# Designing a minibinder against a YdeI/OmpD-associated family protein

The surface to be covered is a mostly helical patch on a YdeI/OmpD-associated family protein from Bacilli. It includes a short loop and is rich in arginine and lysine, with a tyrosine and a few acidic side chains among them.

Target sequence: MVHVEDLKQYLSKNGELLEKYNQLTFGYQKDWARYVYSAKRKETQEKRLLEMETVLGEGFKSMELYRQSKN

Starting binder, 75 residues: SVVRQWIDEAITILTTSTNEDEAIDAADDASYLAWKYLGDEDATTTITTTATTTTEKYRNYARILRRIRRKLDNQ

In silico complex, binder last:
Amino acid sequence: MVHVEDLKQYLSKNGELLEKYNQLTFGYQKDWARYVYSAKRKETQEKRLLEMETVLGEGFKSMELYRQSKN
Amino acid sequence: SVVRQWIDEAITILTTSTNEDEAIDAADDASYLAWKYLGDEDATTTITTTATTTTEKYRNYARILRRIRRKLDNQ
Repeated sequence: MVHVEDLKQYLSKNGELLEKYNQLTFGYQKDWARYVYSAKRKETQEKRLLEMETVLGEGFKSMELYRQSKN
Repeated sequence: SVVRQWIDEAITILTTSTNEDEAIDAADDASYLAWKYLGDEDATTTITTTATTTTEKYRNYARILRRIRRKLDNQ
């Protein structure tokens, strides 16, 4: 079990971002959950949640795709 | 490649940075990239059981990143 539902609960505060996350394939949803919750410190998890908000808000499906767009 | 650049940045931070927050983030990047590119084998668990200092721990994360880089370069 991955933390996909935890991400949906977090994003529920912003319906537009939750909808963008729900539109992702399950593979991308799991990739985000792993990226955020595999971090060992809560501070890092919180930073990664904010990164996810930025990346989804800009229309990218993953951190890797976002990094590709910046270079 | 963008993944190669991410790996190289993380290695640099893990081996040269004096900023603990940067090092922790780079170690967590290494954990994520190991899962994604090395598969379900959890090399990061071995890091925590074999390192005795924080500096040694970060160097072990850098070694894992070099393993990923070698794998990508051999494809």

The binder's second helix supplies most of the interface, running from target R41 past Y35 to D31 and E64. Its first helix lies against target E64, R67 and Q68. All structures and outcomes here are computed predictions, unconfirmed by experiment.

Each candidate carries one or more replacements and is compared with the reference, the best design so far, which at first is the starting binder. Replacement positions always refer to the binder.

## The second helix and its charged partners

The first candidate has S to D at position 31, where the serine makes no lasting contact with the target. The replacement is predicted to be neutral and is not kept. The aspartate forms salt bridges with target R34 and K40, but charged groups must shed water to pair, and that cost may cancel the gain.

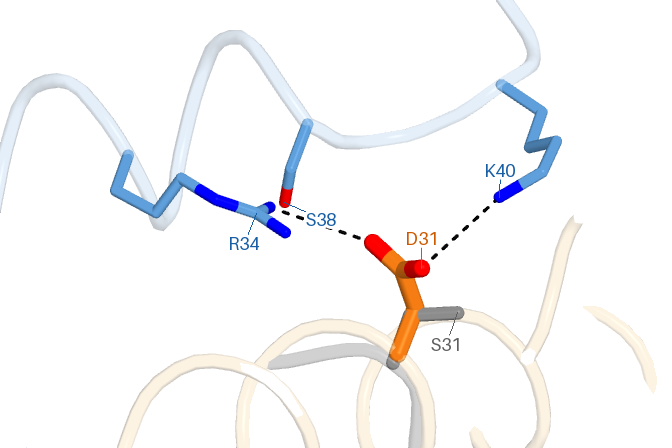
S to D at position 31 beside target R34, S38 and K40, with the old side chain gray, the new one orange and target residues blue. Dashes in these pictures mark polar contacts in a single prediction; the description keeps to bonds found in a majority of the models.

Binder K36 forms salt bridges with target D31 and E64. With K to H at position 36, the candidate is expected to be a much weaker binder. The model cannot place it reliably on the target. Histidine is shorter than lysine and mostly uncharged, so it probably cannot hold both acids.

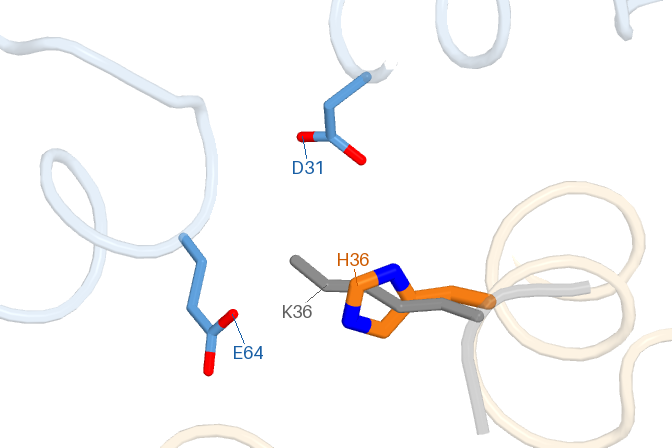
K to H at position 36, with target D31 and E64.

At the other end of the helix, D to R at position 21 reverses a charge that pairs with target R41. This candidate is less likely to bind, by the model. The arginine finds a salt bridge with target E43 but also sits close to R41, and trading attraction for repulsion there probably outweighs the new pairing.

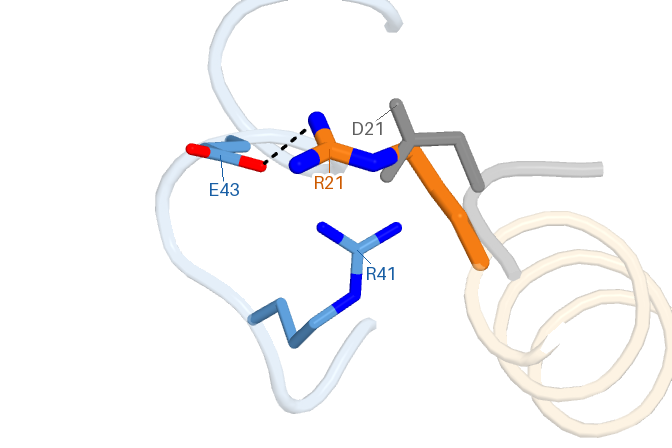
D to R at position 21, with target R41 and E43.

Next comes L to G at position 38, a leucine with no regular partner on the target. The predicted effect is neutral, and the leucine stays. The glycine makes no contact either, though others rearrange: binder Y32 moves its hydrogen bond from target D31 to E64, and binder W6 takes over from V3 against E64.

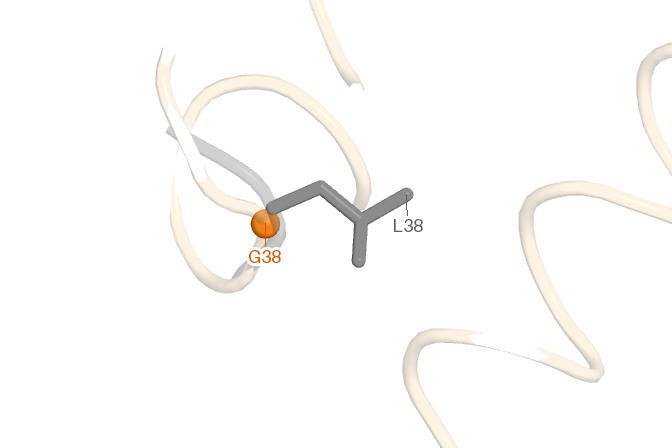
L to G at position 38, with no target residue near enough to draw.

## The flanking helices and the region around target E64

V to N at position 3 replaces a first-helix valine that rests against target E64. The candidate is about as likely to bind as the reference, by the model, and is set aside. The asparagine hydrogen-bonds to E64, which binder W6 now also touches. This site appears to accept either a small nonpolar group or an amide.

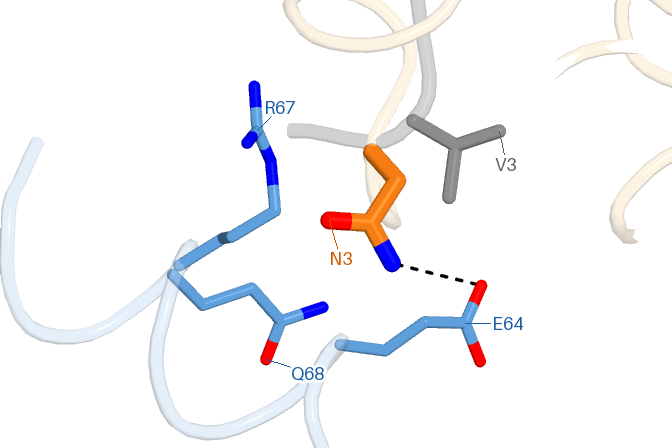
V to N at position 3, with target E64, R67 and Q68.

In the fourth helix, R to K at position 70 alters a residue that does not engage the target. It is predicted to be neutral, so the reference stands. The lysine also stays out of the interface and preserves the charge, which probably explains the indifference.

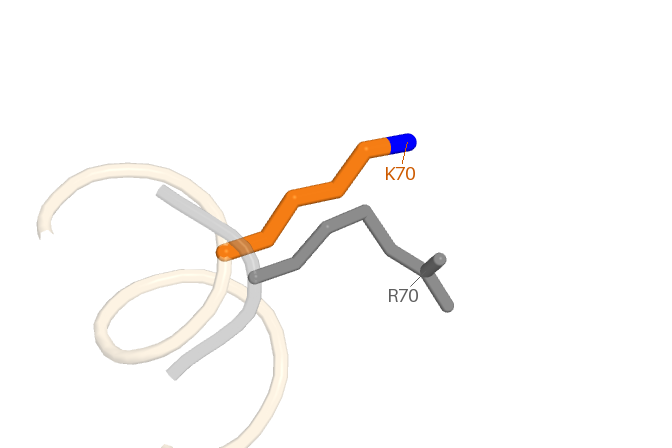
R to K at position 70, with no target residue within drawing range.

K to P at position 36 changes the lysine that links target D31 and E64. The result is expected to be a weaker binder. Proline makes no stable target contact, and binder Y37 loses its hydrogen bond to E64, although binder D28 gains one to target T44. Loss of the positive charge is a likely cause. The contacts do not explain why proline, usually hard on a helix, costs less than histidine.

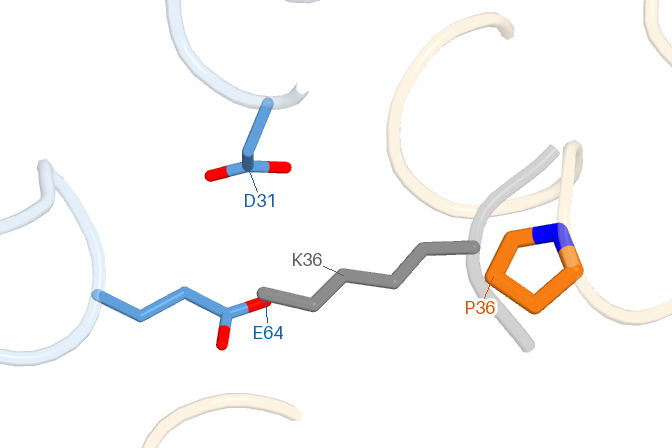
K to P at position 36, with target D31 and E64.

One candidate combines V to T at position 2, I to Y at position 24 and L to G at position 38. The valine touches target R67 and Q68, the isoleucine lies against target R41, and the leucine has no partner. The combination is predicted to be strongly deleterious, and no dependable complex emerges. Since the glycine is tolerated alone, crowding by the tyrosine is one possibility, but the effects cannot be separated.

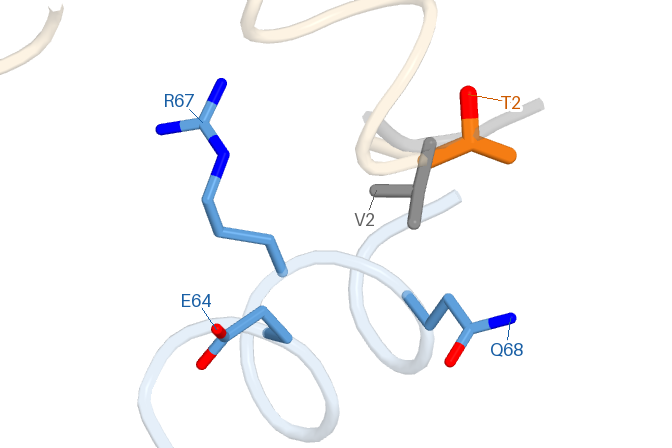
V to T at position 2, with target E64, R67 and Q68.

## The target's basic stretch from R34 to R48

Binder D29 forms a salt bridge with target R48. D to Q at position 29 is predicted to be beneficial, and this candidate becomes the reference. The glutamine holds R48 through a hydrogen bond. Packing shifts too: binder W6 moves from target Y35 to E64, binder D21 settles against target R41, and binder D25 against target T44. The links from binder D25 to target K47 and from binder Y61 to target K40 disappear. A longer, neutral side chain may let the helix seat more comfortably, even opposite an arginine.

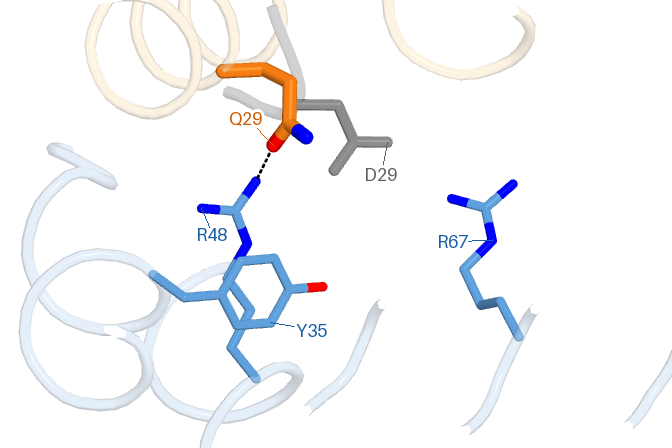
D to Q at position 29, with target Y35, R48 and R67.

The next candidate adds D to N at position 28, K to Q at position 36 and E to Q at position 41. Binder D28 nestles against target S38, A39 and K40, bonding to both the backbone and the charged tip of K40. Binder K36 pairs with target D31 and E64, and binder E41, in a loop, with target R34. By the model, this candidate is far less likely to bind, and its placement is uncertain. Amides cannot form salt bridges, so lost charge pairing is plausible, though no single site can be blamed.

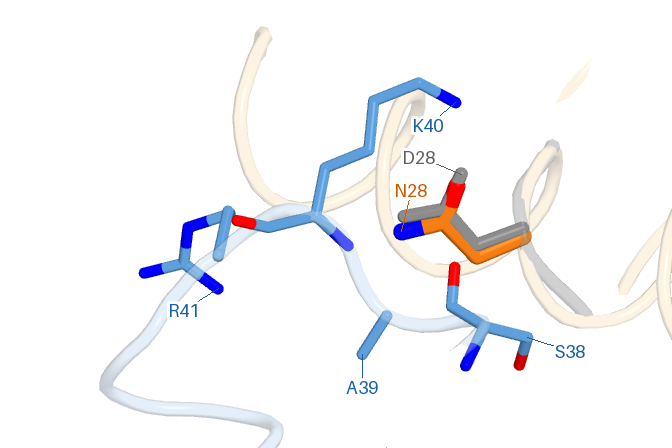
D to N at position 28, overlaid on the reference pose, with target S38, A39, K40 and R41.

D to N at position 21 and D to S at position 25 come together with K to R at position 36. Both aspartates pair with target R41, binder D25 also hydrogen-bonds to target T44, and the lysine spans target D31 and E64. A much weaker binder is expected, with no clear bound arrangement. Target R41 may miss its acidic partners, or the broader arginine may fit poorly where lysine sat.

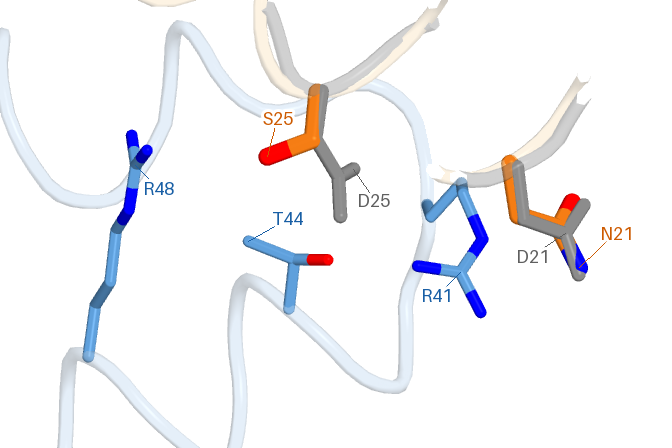
D to S at position 25 and D to N at position 21, overlaid on the reference pose, with target R41, T44 and R48.

Another set is D to E at position 25, K to Y at position 36 and E to L at position 41. On the target, the aspartate meets R41 and T44, the lysine D31 and E64, and the glutamate R34. The set is predicted to be highly deleterious, and the model settles on no trustworthy pose. This fits the other losses of binder K36, although the accompanying replacements may contribute.

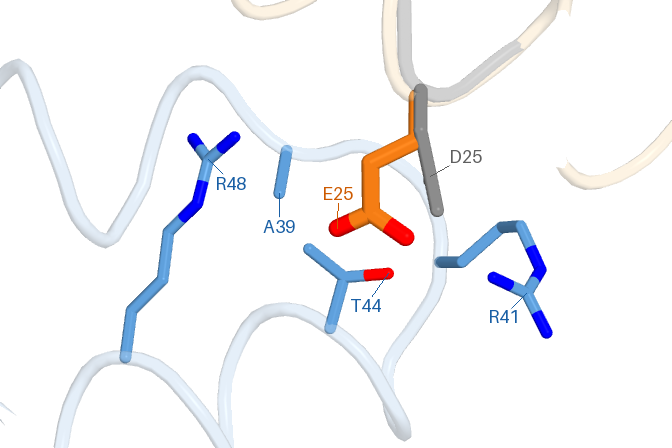
D to E at position 25, overlaid on the reference pose, with target A39, R41, T44 and R48.

Consider I to Q at position 24, Y to H at position 32 and E to Q at position 41. The isoleucine touches target R41 and the glutamate target R34, while the tyrosine lies across target D31, R34 and Y35 and hydrogen-bonds to D31. The candidate is much less likely to bind, by the model, and its contacts cannot be read reliably. Histidine may lack the reach and surface of tyrosine, but it is not tested alone.

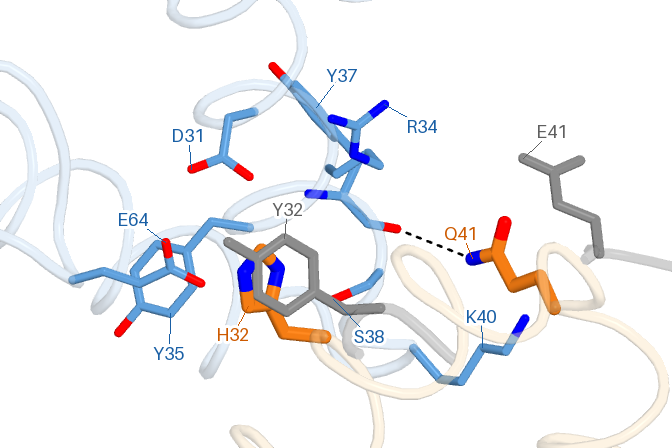
Y to H at position 32 and E to Q at position 41, with target residues including D31, R34 and Y35.

V to T at position 2 is now joined by Q to D at position 29 and R to K at position 59. The valine contacts target R67 and Q68, the glutamine bonds to target R48, and the arginine has no consistent partner. This is expected to be a weaker binder. The threonine keeps the valine's contacts, the lysine makes none, and the aspartate restores the salt bridge to R48. Several surrounding contacts revert to the starting pattern, which suggests that undoing the glutamine is responsible.

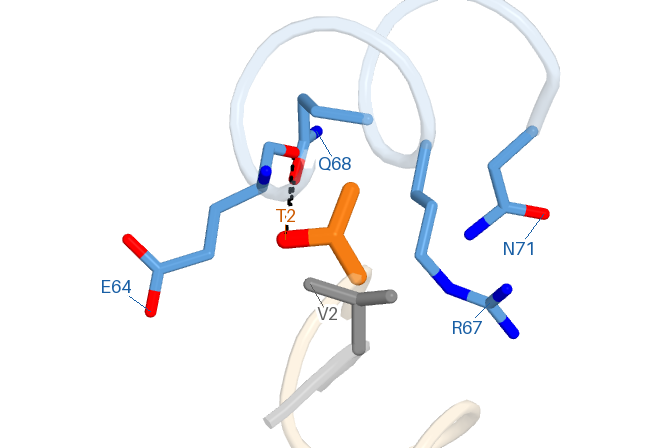
V to T at position 2, with target E64, R67, Q68 and N71.

D to E at position 28 lengthens the acid that sits against target S38, A39 and K40. The replacement is predicted to be strongly deleterious. The glutamate hydrogen-bonds to the backbone of target K40 and R41 and touches T44, but the salt bridge to K40 is gone. Binder D25 leaves target R41 and T44 for R48. One extra methylene group seems enough to disturb this network, despite the unchanged charge.

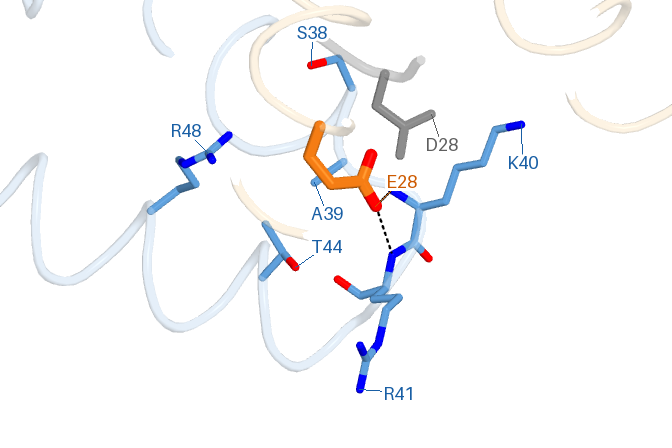
D to E at position 28, with target S38, A39, K40, R41, T44 and R48.

## The surfaces around target R67 and R34

The following candidate carries W to R at position 6, A to K at position 23 and S to D at position 31. The tryptophan lies against target M63, E64 and R67, while the alanine and serine lack steady contacts. It is expected to be a stronger binder and becomes the reference, with all three replacements kept.

Binder R6 rests against target R67 despite their like charges, and binder K23 stays clear of the target. Binder D31 forms a salt bridge with target R34, which binder E41 releases. These contacts do not readily explain the gain. The aspartate alone is neutral in the starting binder and the others are not tested singly, so the credit belongs to the set.

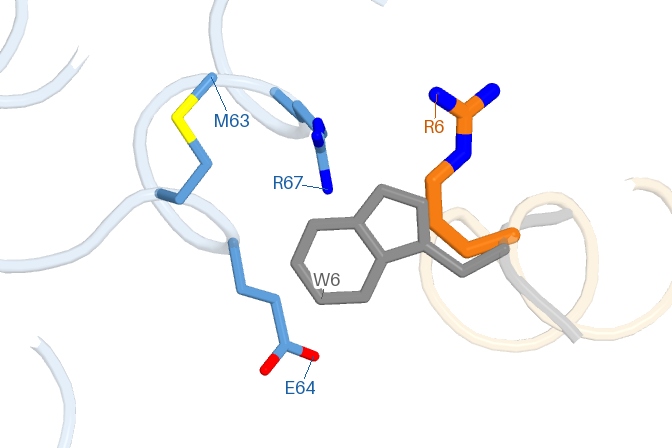
W to R at position 6, with target M63, E64 and R67.

On this reference come A to S at position 10, D to N at position 31 and R to K at position 70. Only the aspartate has a target partner, R34. The model rates the candidate far less likely to bind and finds no convincing complex. Losing that salt bridge may matter more now that binder E41 has let go of R34. However, earlier references manage with an uncharged serine at position 31, and the change at position 10 could instead unsettle the first helix.

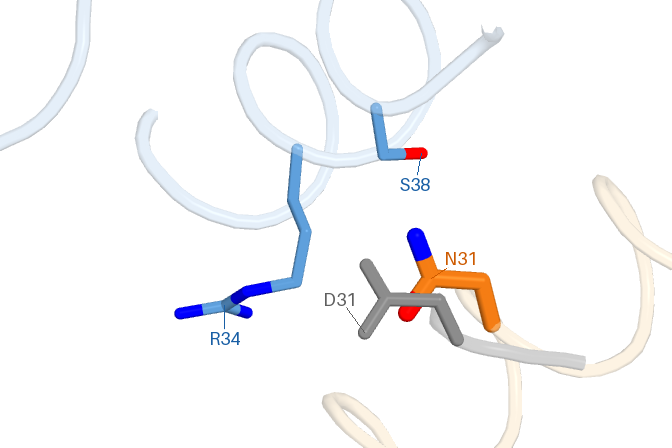
D to N at position 31, with target R34 and S38.

V to I at position 2, Q to R at position 29 and Y to T at position 32 each alter a contact. On the target, the valine meets R67 and Q68, the glutamine R48, and the tyrosine D31, R34 and Y35. Together they are predicted to be severely deleterious, leaving the binder without a well-defined position. Repulsion from target R48 and loss of the aromatic ring are both reasonable explanations.

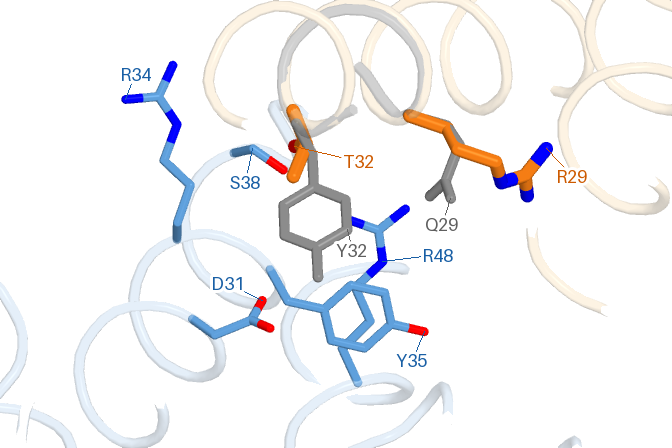
Y to T at position 32 and Q to R at position 29, overlaid on the reference pose, with target D31, R34, Y35, S38 and R48.

## The interface as a whole

The best design carries W to R at position 6, A to K at position 23, D to Q at position 29 and S to D at position 31. It is expected to be a much stronger binder than the start, and its interface is modelled with confidence.

Final sequence: SVVRQRIDEAITILTTSTNEDEKIDAADQADYLAWKYLGDEDATTTITTTATTTTEKYRNYARILRRIRRKLDNQ

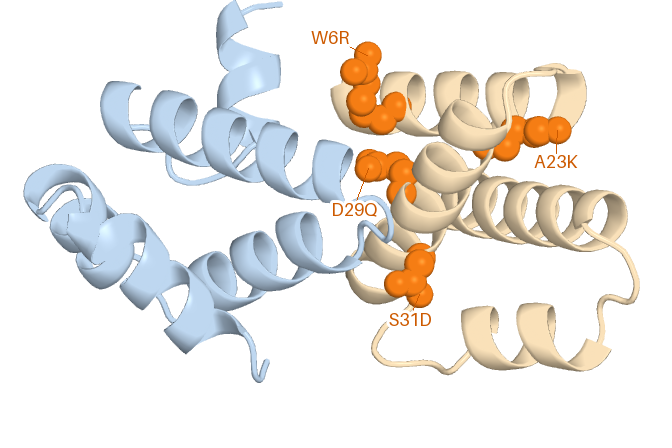
The final complex, with the target pale blue, the binder pale orange and side chains that differ from the start as orange spheres.

The predictions favor a second helix that mirrors the target's charges. Acids at binder positions 21, 25 and 28 face target K40, R41 and T44, with aspartate clearly preferred to glutamate at 28. Lysine at 36 joins target D31 and E64, and every candidate that replaces it fares worse. Opposite target R48, however, neutral glutamine at 29 is favored over aspartate.

Aromatic binder residues Y32 and W35 cover the area around target R34, and binder I24 lies against target R41. The case for Y32 and I24 rests on combined replacements, and W35 is untested. Binder R6, K23 and D31 are favored as a group, while positions 3, 38 and 70 tolerate the single replacements tried.

The predictions argue against a positive charge at position 21, a longer acid at 28, the loss of lysine at 36, and the removal of several charge pairs at once. They favor side chains that fit in both length and charge, since an added salt bridge alone need not improve the design.